Mutations in a helical minibinder against HypA

The site on HypA poses a problem of mixed chemistry: a binder must cover a largely nonpolar helical surface while accommodating the acidic side chains scattered along it. The target is the hydrogenase maturation factor HypA from Nitrospirota, and the binder is a 78-residue miniprotein. All structures and binding effects described here are computed, and none has been measured.

Target sequence: MHEVSIALSLLDIAKRYCEEKGYKGVESIGVKIGKASGVMSEALLFAFDAVKIGTIAEKAHLIIDEILVSGFCNTCNNNFTVEEIYALCCPKCGGISFRLETGRELDLFEMEVF

Starting binder sequence: SEKKRIALAILAAKLIKKGKLKVNYRRMLKVIELVLESGDEELYKEYEKSLKSMVENPDVTPEDVEKVFDDFEKKAKQ

The two are predicted to dock like this:
Amino acid sequence: MHEVSIALSLLDIAKRYCEEKGYKGVESIGVKIGKASGVMSEALLFAFDAVKIGTIAEKAHLIIDEILVSGFCNTCNNNFTVEEIYALCCPKCGGISFRLETGRELDLFEMEVF
Amino acid sequence: SEKKRIALAILAAKLIKKGKLKVNYRRMLKVIELVLESGDEELYKEYEKSLKSMVENPDVTPEDVEKVFDDFEKKAKQ
């Protein structure tokens, strides 16, 4: 559900860009996805490949850059960097007073066209 | 049609997120394509219903899902 909607949004962006600039197709789309974003990369890859059929991006490859979760915990006064954060609590002490610095990204960072 | 492809993709993506798929996603895409290309409206409805049922059933195993894909692949090639 969420991943299919994201894939459709990426296709809309690509379509508008190609129409505006006169490109015929899309070779690749690069997306940054934070590990705390709630978006599962495997599901997004599937969704993109499923919905790109019949579009200007039919032959495009989705390139995903997964961003680790990092931040600072006010409870234990430590920086942390972890691959995933499951309970939205400090991975070192379990405290709930913390700030995420990375891990929530959902950004298109490049597009290769022809 | 695009509408049918999106509907099936949503259901399949839900199965992926629940860890209920052992088949690679390329096989899954192929089966979706075969069902849609068949032009068989009844087959599409059966496939959509089967996917919905599996999404809603917590007891469904990856093996159950794989069998459903196998069955519909065979039906779509007729």

In the starting model, the binder's first helix lies against target residues that include E3, V4, L8, M40, A43 and I53, and its second helix meets D49. Both helices reach the target's F46 and A50. Each candidate is made from the running best, initially the starting design, and is compared with it.

The first candidate carries I6V, in the binder's first helix, where the isoleucine rests against the target's L8. Predicted binding is essentially unchanged, and the starting design stays in place. Valine still reaches L8, which suggests that the extra carbon of isoleucine adds little.

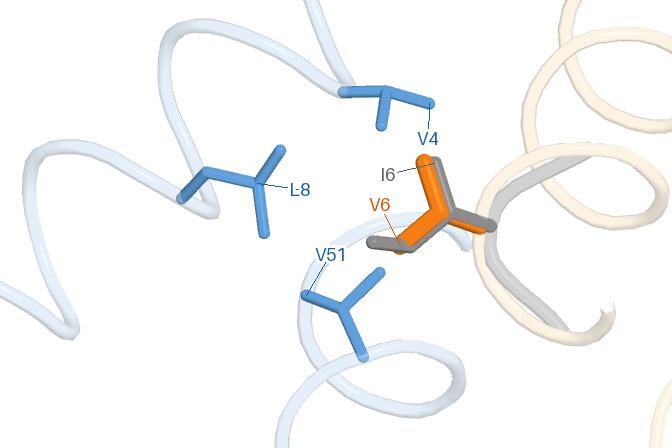
I6V beside target V4, L8 and V51, with the old side chain in gray, the new one in orange and target residues in blue. Each close-up shows one of several predicted models, with close polar atoms joined by dashes; the description keeps to bonds found in a majority of the models.

I10T, one turn along the same helix, replaces an isoleucine in contact with the target's V4. The candidate ranks higher and becomes the running best. Threonine only grazes V4, but the binder's K17 gains a hydrogen bond to the backbone of target G38, and the binder's Y25 now meets target L45. The smaller side chain may let the binder settle differently.

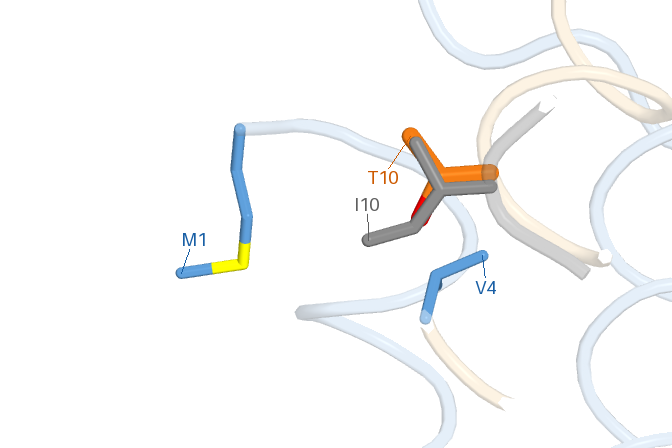
I10T with target M1 and V4.

A9V enlarges a first-helix alanine that lies at the edge of contact with target V4, F46 and A50. The mutation is predicted to weaken binding and is dropped. Valine makes fuller contact with F46 and A50, yet binder I16 loses target M40 and binder Y25 loses target L45. Added bulk here probably props the two surfaces apart.

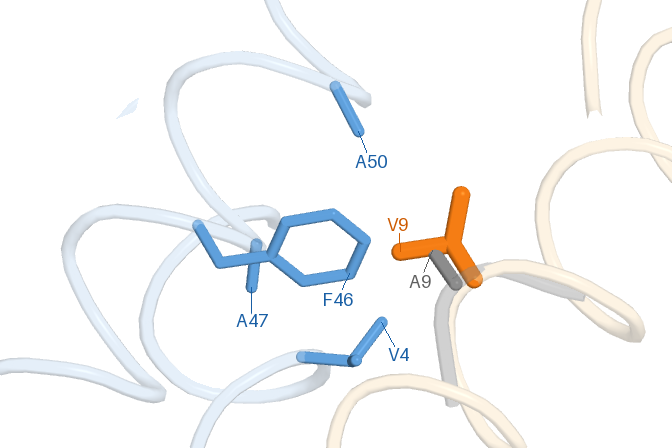
A9V with target V4, F46, A47 and A50.

In the second helix, E33K reverses the charge of a glutamate that brushes the target's I53. Predicted affinity falls, so E33 is kept. The lysine has no lasting contact with the target, although binder R5 gains hydrogen bonds to the backbone of target A50 and I53. These contacts do not account for the decline.

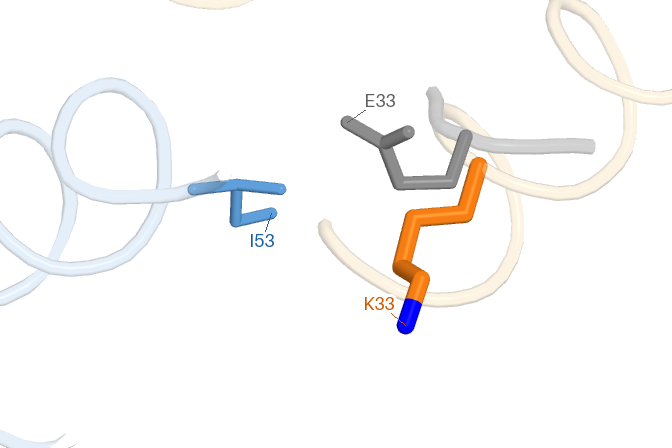
E33K with target I53.

K14E reverses a charge in the first helix, where the lysine of the running best makes only glancing contact with target H2. This candidate is superior by the score, and K14E is carried forward with I10T. The glutamate just reaches target M1, while binder K17 loses its hydrogen bond to target G38. The contacts offer no clear explanation, though a negative charge might suit the nearby amino terminus of the target.

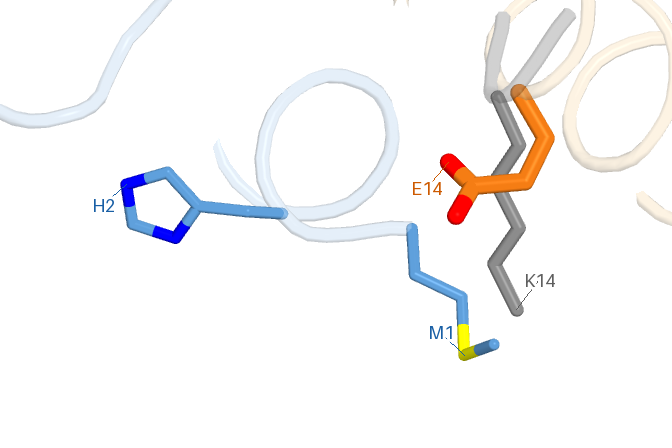
K14E with target M1 and H2.

R5W and I16Y together put aromatic rings near opposite ends of the first helix. R5 lies against target A50 and I53, and I16 against target M40, E42, A43 and F46. The pair is predicted to bind far worse and is discarded. The model no longer places the binder reliably, so new contacts cannot be assigned. Either ring might be too large for its site, but their effects cannot be separated.

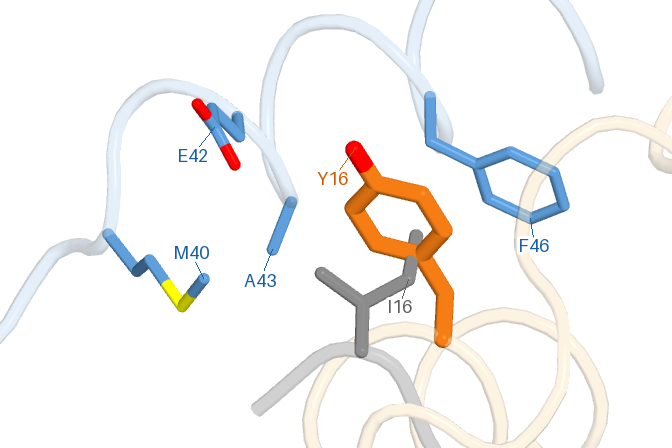
I16Y with target M40, E42, A43 and F46.

Another pair, E14Q and K17Q, neutralizes two first-helix charges. E14 skims target M1, whereas K17 forms a salt bridge with target E3 and also lies against M40 and A43. The candidate ranks far lower, and neither mutation is retained. Q14 still skims M1, and Q17 touches M40 and hydrogen bonds to E3, but the salt bridge and the A43 contact are gone. Those losses are a plausible cause, although E14Q may contribute.

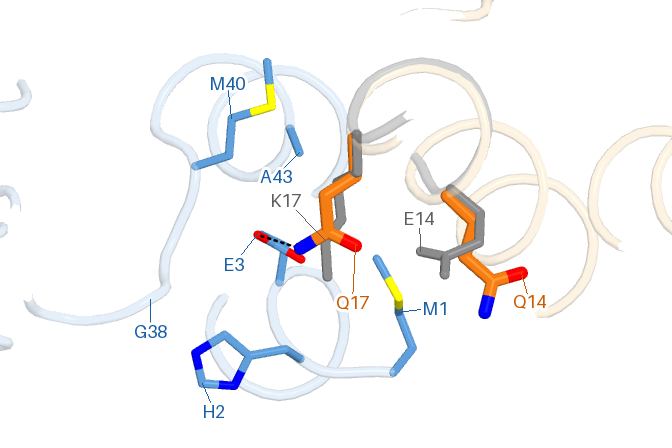
K17Q and E14Q with target M1, H2, E3, G38, M40 and A43.

L29D substitutes an acid for the second-helix leucine that covers target F46, D49 and A50. Predicted affinity falls steeply, leaving the running best as it is. No dependable binding arrangement emerges. Aspartate would remove nonpolar surface and bring a negative charge close to D49, both of which are likely to be costly.

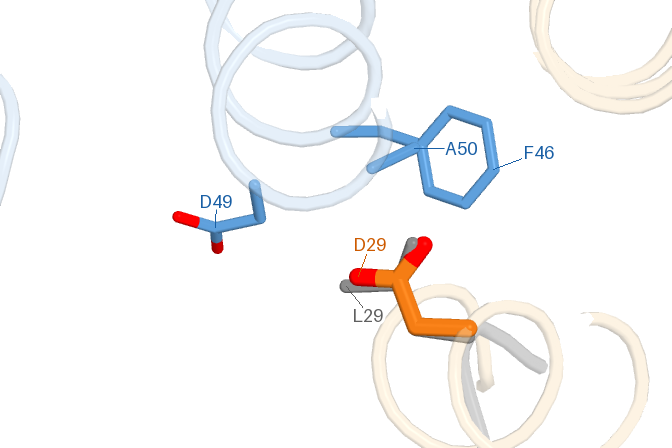
L29D with target F46, D49 and A50.

R26F and L29Q alter the second helix together. R26 has no persistent contact with the target, while L29 sits on F46, D49 and A50. The combination is predicted to weaken binding greatly and is set aside. The binder's position again becomes uncertain. Loss of the leucine is the likelier cause, given the result for L29D, but R26F is not tested alone.

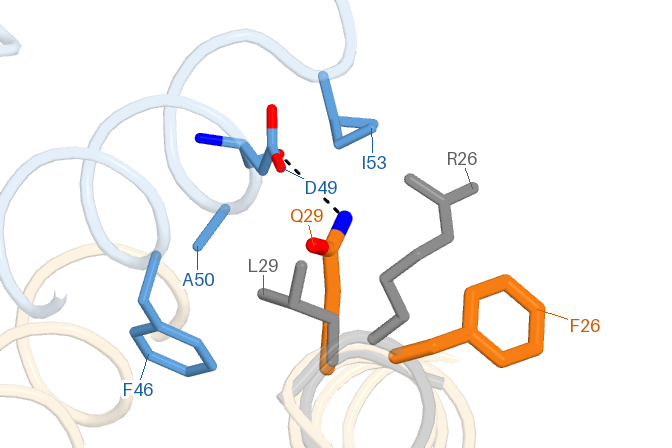
L29Q and R26F with target F46, D49, A50 and I53.

K17E is a single charge reversal at the lysine that pairs with target E3 and touches M40 and A43. The design is predicted to bind worse, so the lysine stays. The new glutamate lies close to the like charge of E3, and binder I16 loses contact with target E42. An attraction has probably been exchanged for a repulsion.

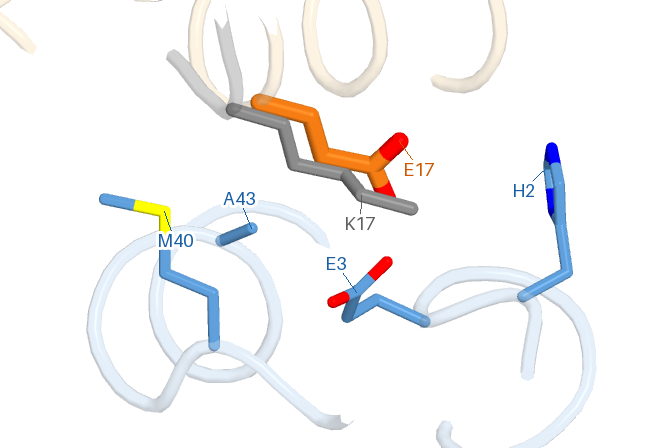
K17E with target H2, E3, M40 and A43.

I16V shortens the neighbouring isoleucine, which spans target M40, E42, A43 and F46. The candidate is inferior by the score and is not adopted. Valine keeps E42, A43 and F46 but falls short of M40. The carbon that seems dispensable at binder position 6 appears to supply useful reach here.

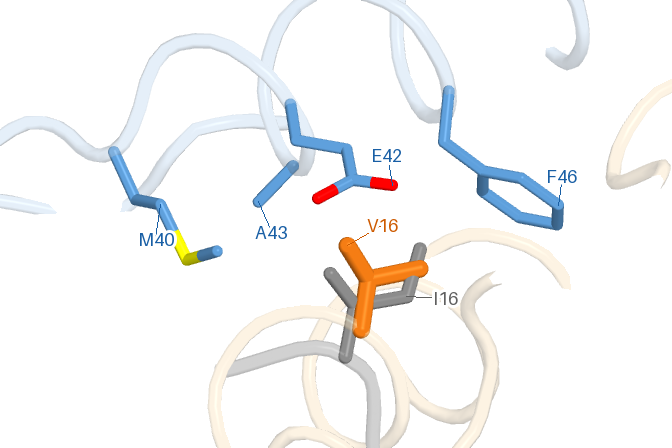
I16V with target M40, E42, A43 and F46.

L29K puts a positive charge in place of the leucine over target F46, D49 and A50. It ranks far lower, and L29 remains. Although lysine could in principle pair with D49, the prediction yields no trustworthy placement of the binder. Acidic, neutral polar and basic replacements all accompany large losses, which points to a need for nonpolar contact at this position.

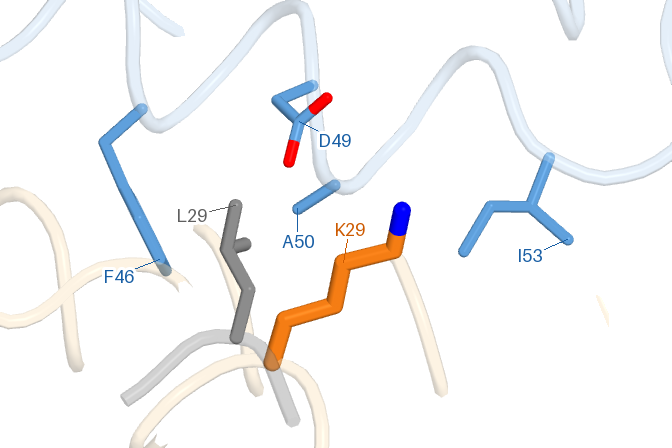
L29K with target F46, D49, A50 and I53.

K17F exchanges the lysine that contacts target E3, M40 and A43 for an aromatic residue. Predicted affinity falls sharply, and the mutation is rejected. How the binder would sit is left unresolved. Phenylalanine cannot pair with E3, and because the loss exceeds that of K17E, the rigid ring may also fit poorly where a flexible chain lay.

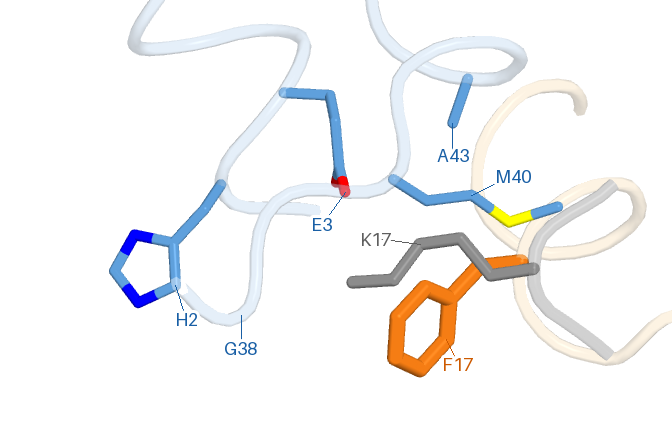
K17F with target H2, E3, G38, M40 and A43.

E14V replaces the glutamate that lightly touches target M1. The candidate is predicted to bind worse, so E14 is retained. Valine makes no consistent contact with the target. Glutamate now outranks both lysine and valine here, possibly through its charge, and valine is also less suited to a helix. The sparse contacts cannot settle the matter.

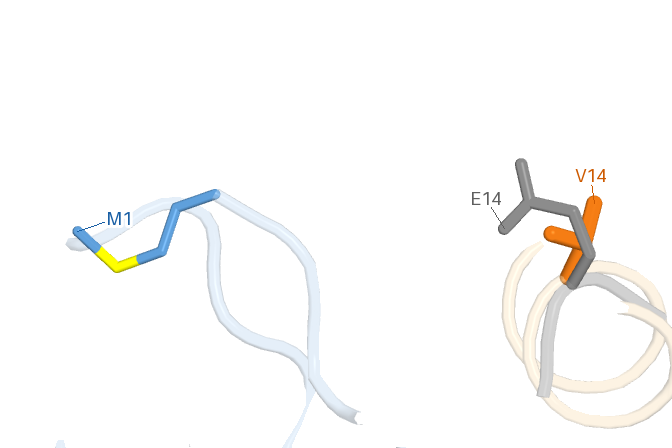
E14V with target M1.

I6V returns in combination with A12G, trimming two first-helix residues: I6 contacts target L8, and A12 contacts target F46. The pair is predicted to strengthen binding greatly and joins I10T and K14E in the running best. V6 keeps L8, and G12 has only marginal contact with F46. Binder R5 gains contact with target V51 and a hydrogen bond to the backbone of A50, a bond that also appears in the lower-ranked E33K and is thus unlikely to be the whole explanation. Smaller side chains may allow the helix to seat more closely. The neutral result for I6V alone hints at a role for A12G, but it comes from a different background, so the gain belongs to the pair.

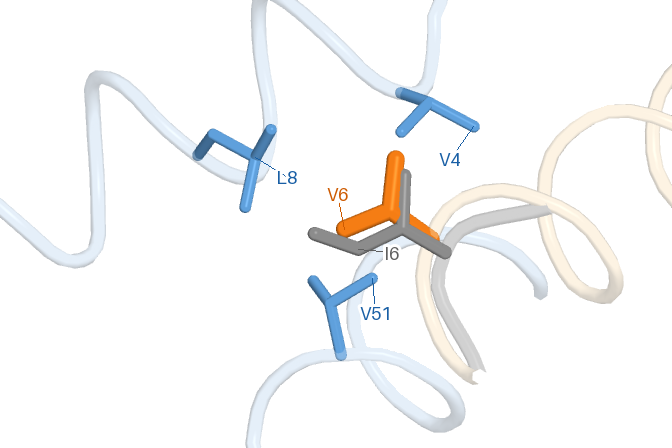
I6V with target V4, L8 and V51.

Y25V changes a second-helix tyrosine that lies against target F46 and hydrogen bonds to D49. It ranks lower and is not kept. Valine still touches F46 but cannot form the hydrogen bond, and binder I32 loses its own contact with F46. Tyrosine probably suits this spot because it offers a ring to the nonpolar surface and a hydroxyl to the acid beside it.

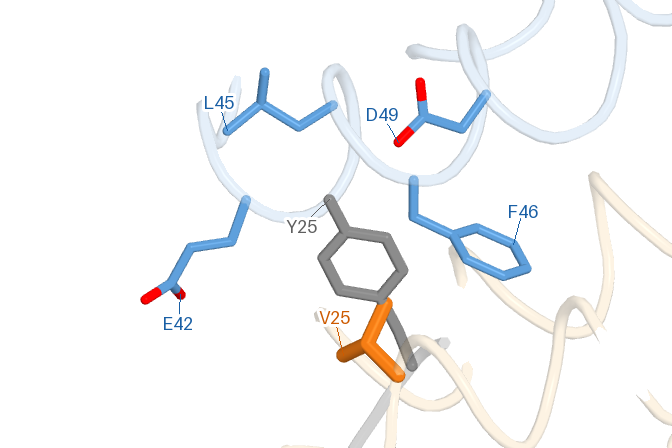
Y25V with target E42, L45, F46 and D49.

The best design overall carries I6V, I10T, A12G and K14E. It ranks far higher than the starting design, and its interface is predicted with confidence.

Final binder sequence: SEKKRVALATLGAELIKKGKLKVNYRRMLKVIELVLESGDEELYKEYEKSLKSMVENPDVTPEDVEKVFDDFEKKAKQ

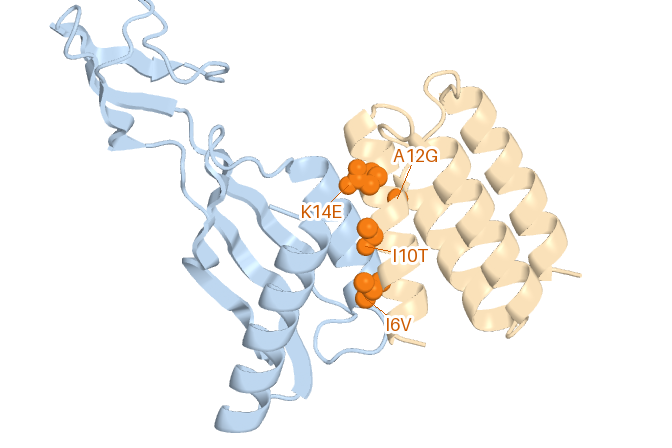
The whole final complex, with the target in pale blue, the binder in pale orange and side chains that differ from the start as orange spheres.

The predictions favor a binder that surrounds the target's F46 with I16, Y25, M28, L29 and I32, although M28 and I32 are never varied. Binder position 29 appears to need a nonpolar side chain such as leucine, and position 16 one long enough to reach target M40. The target's acids are best met by a lysine at binder position 17, paired with E3, and a tyrosine at 25, hydrogen bonded to D49. Binder R5 covers target A50, V51 and I53, while V6 meets L8 and E33 meets I53. Elsewhere on the first helix, the predictions favor modest size, with alanine at 9, threonine at 10 and valine at 6 together with glycine at 12, as well as glutamate at 14. They disfavor polar or charged residues at 29, loss of the lysine at 17, valine at 9, 14, 16 or 25, lysine at 33, and large aromatics at 5 and 16 together.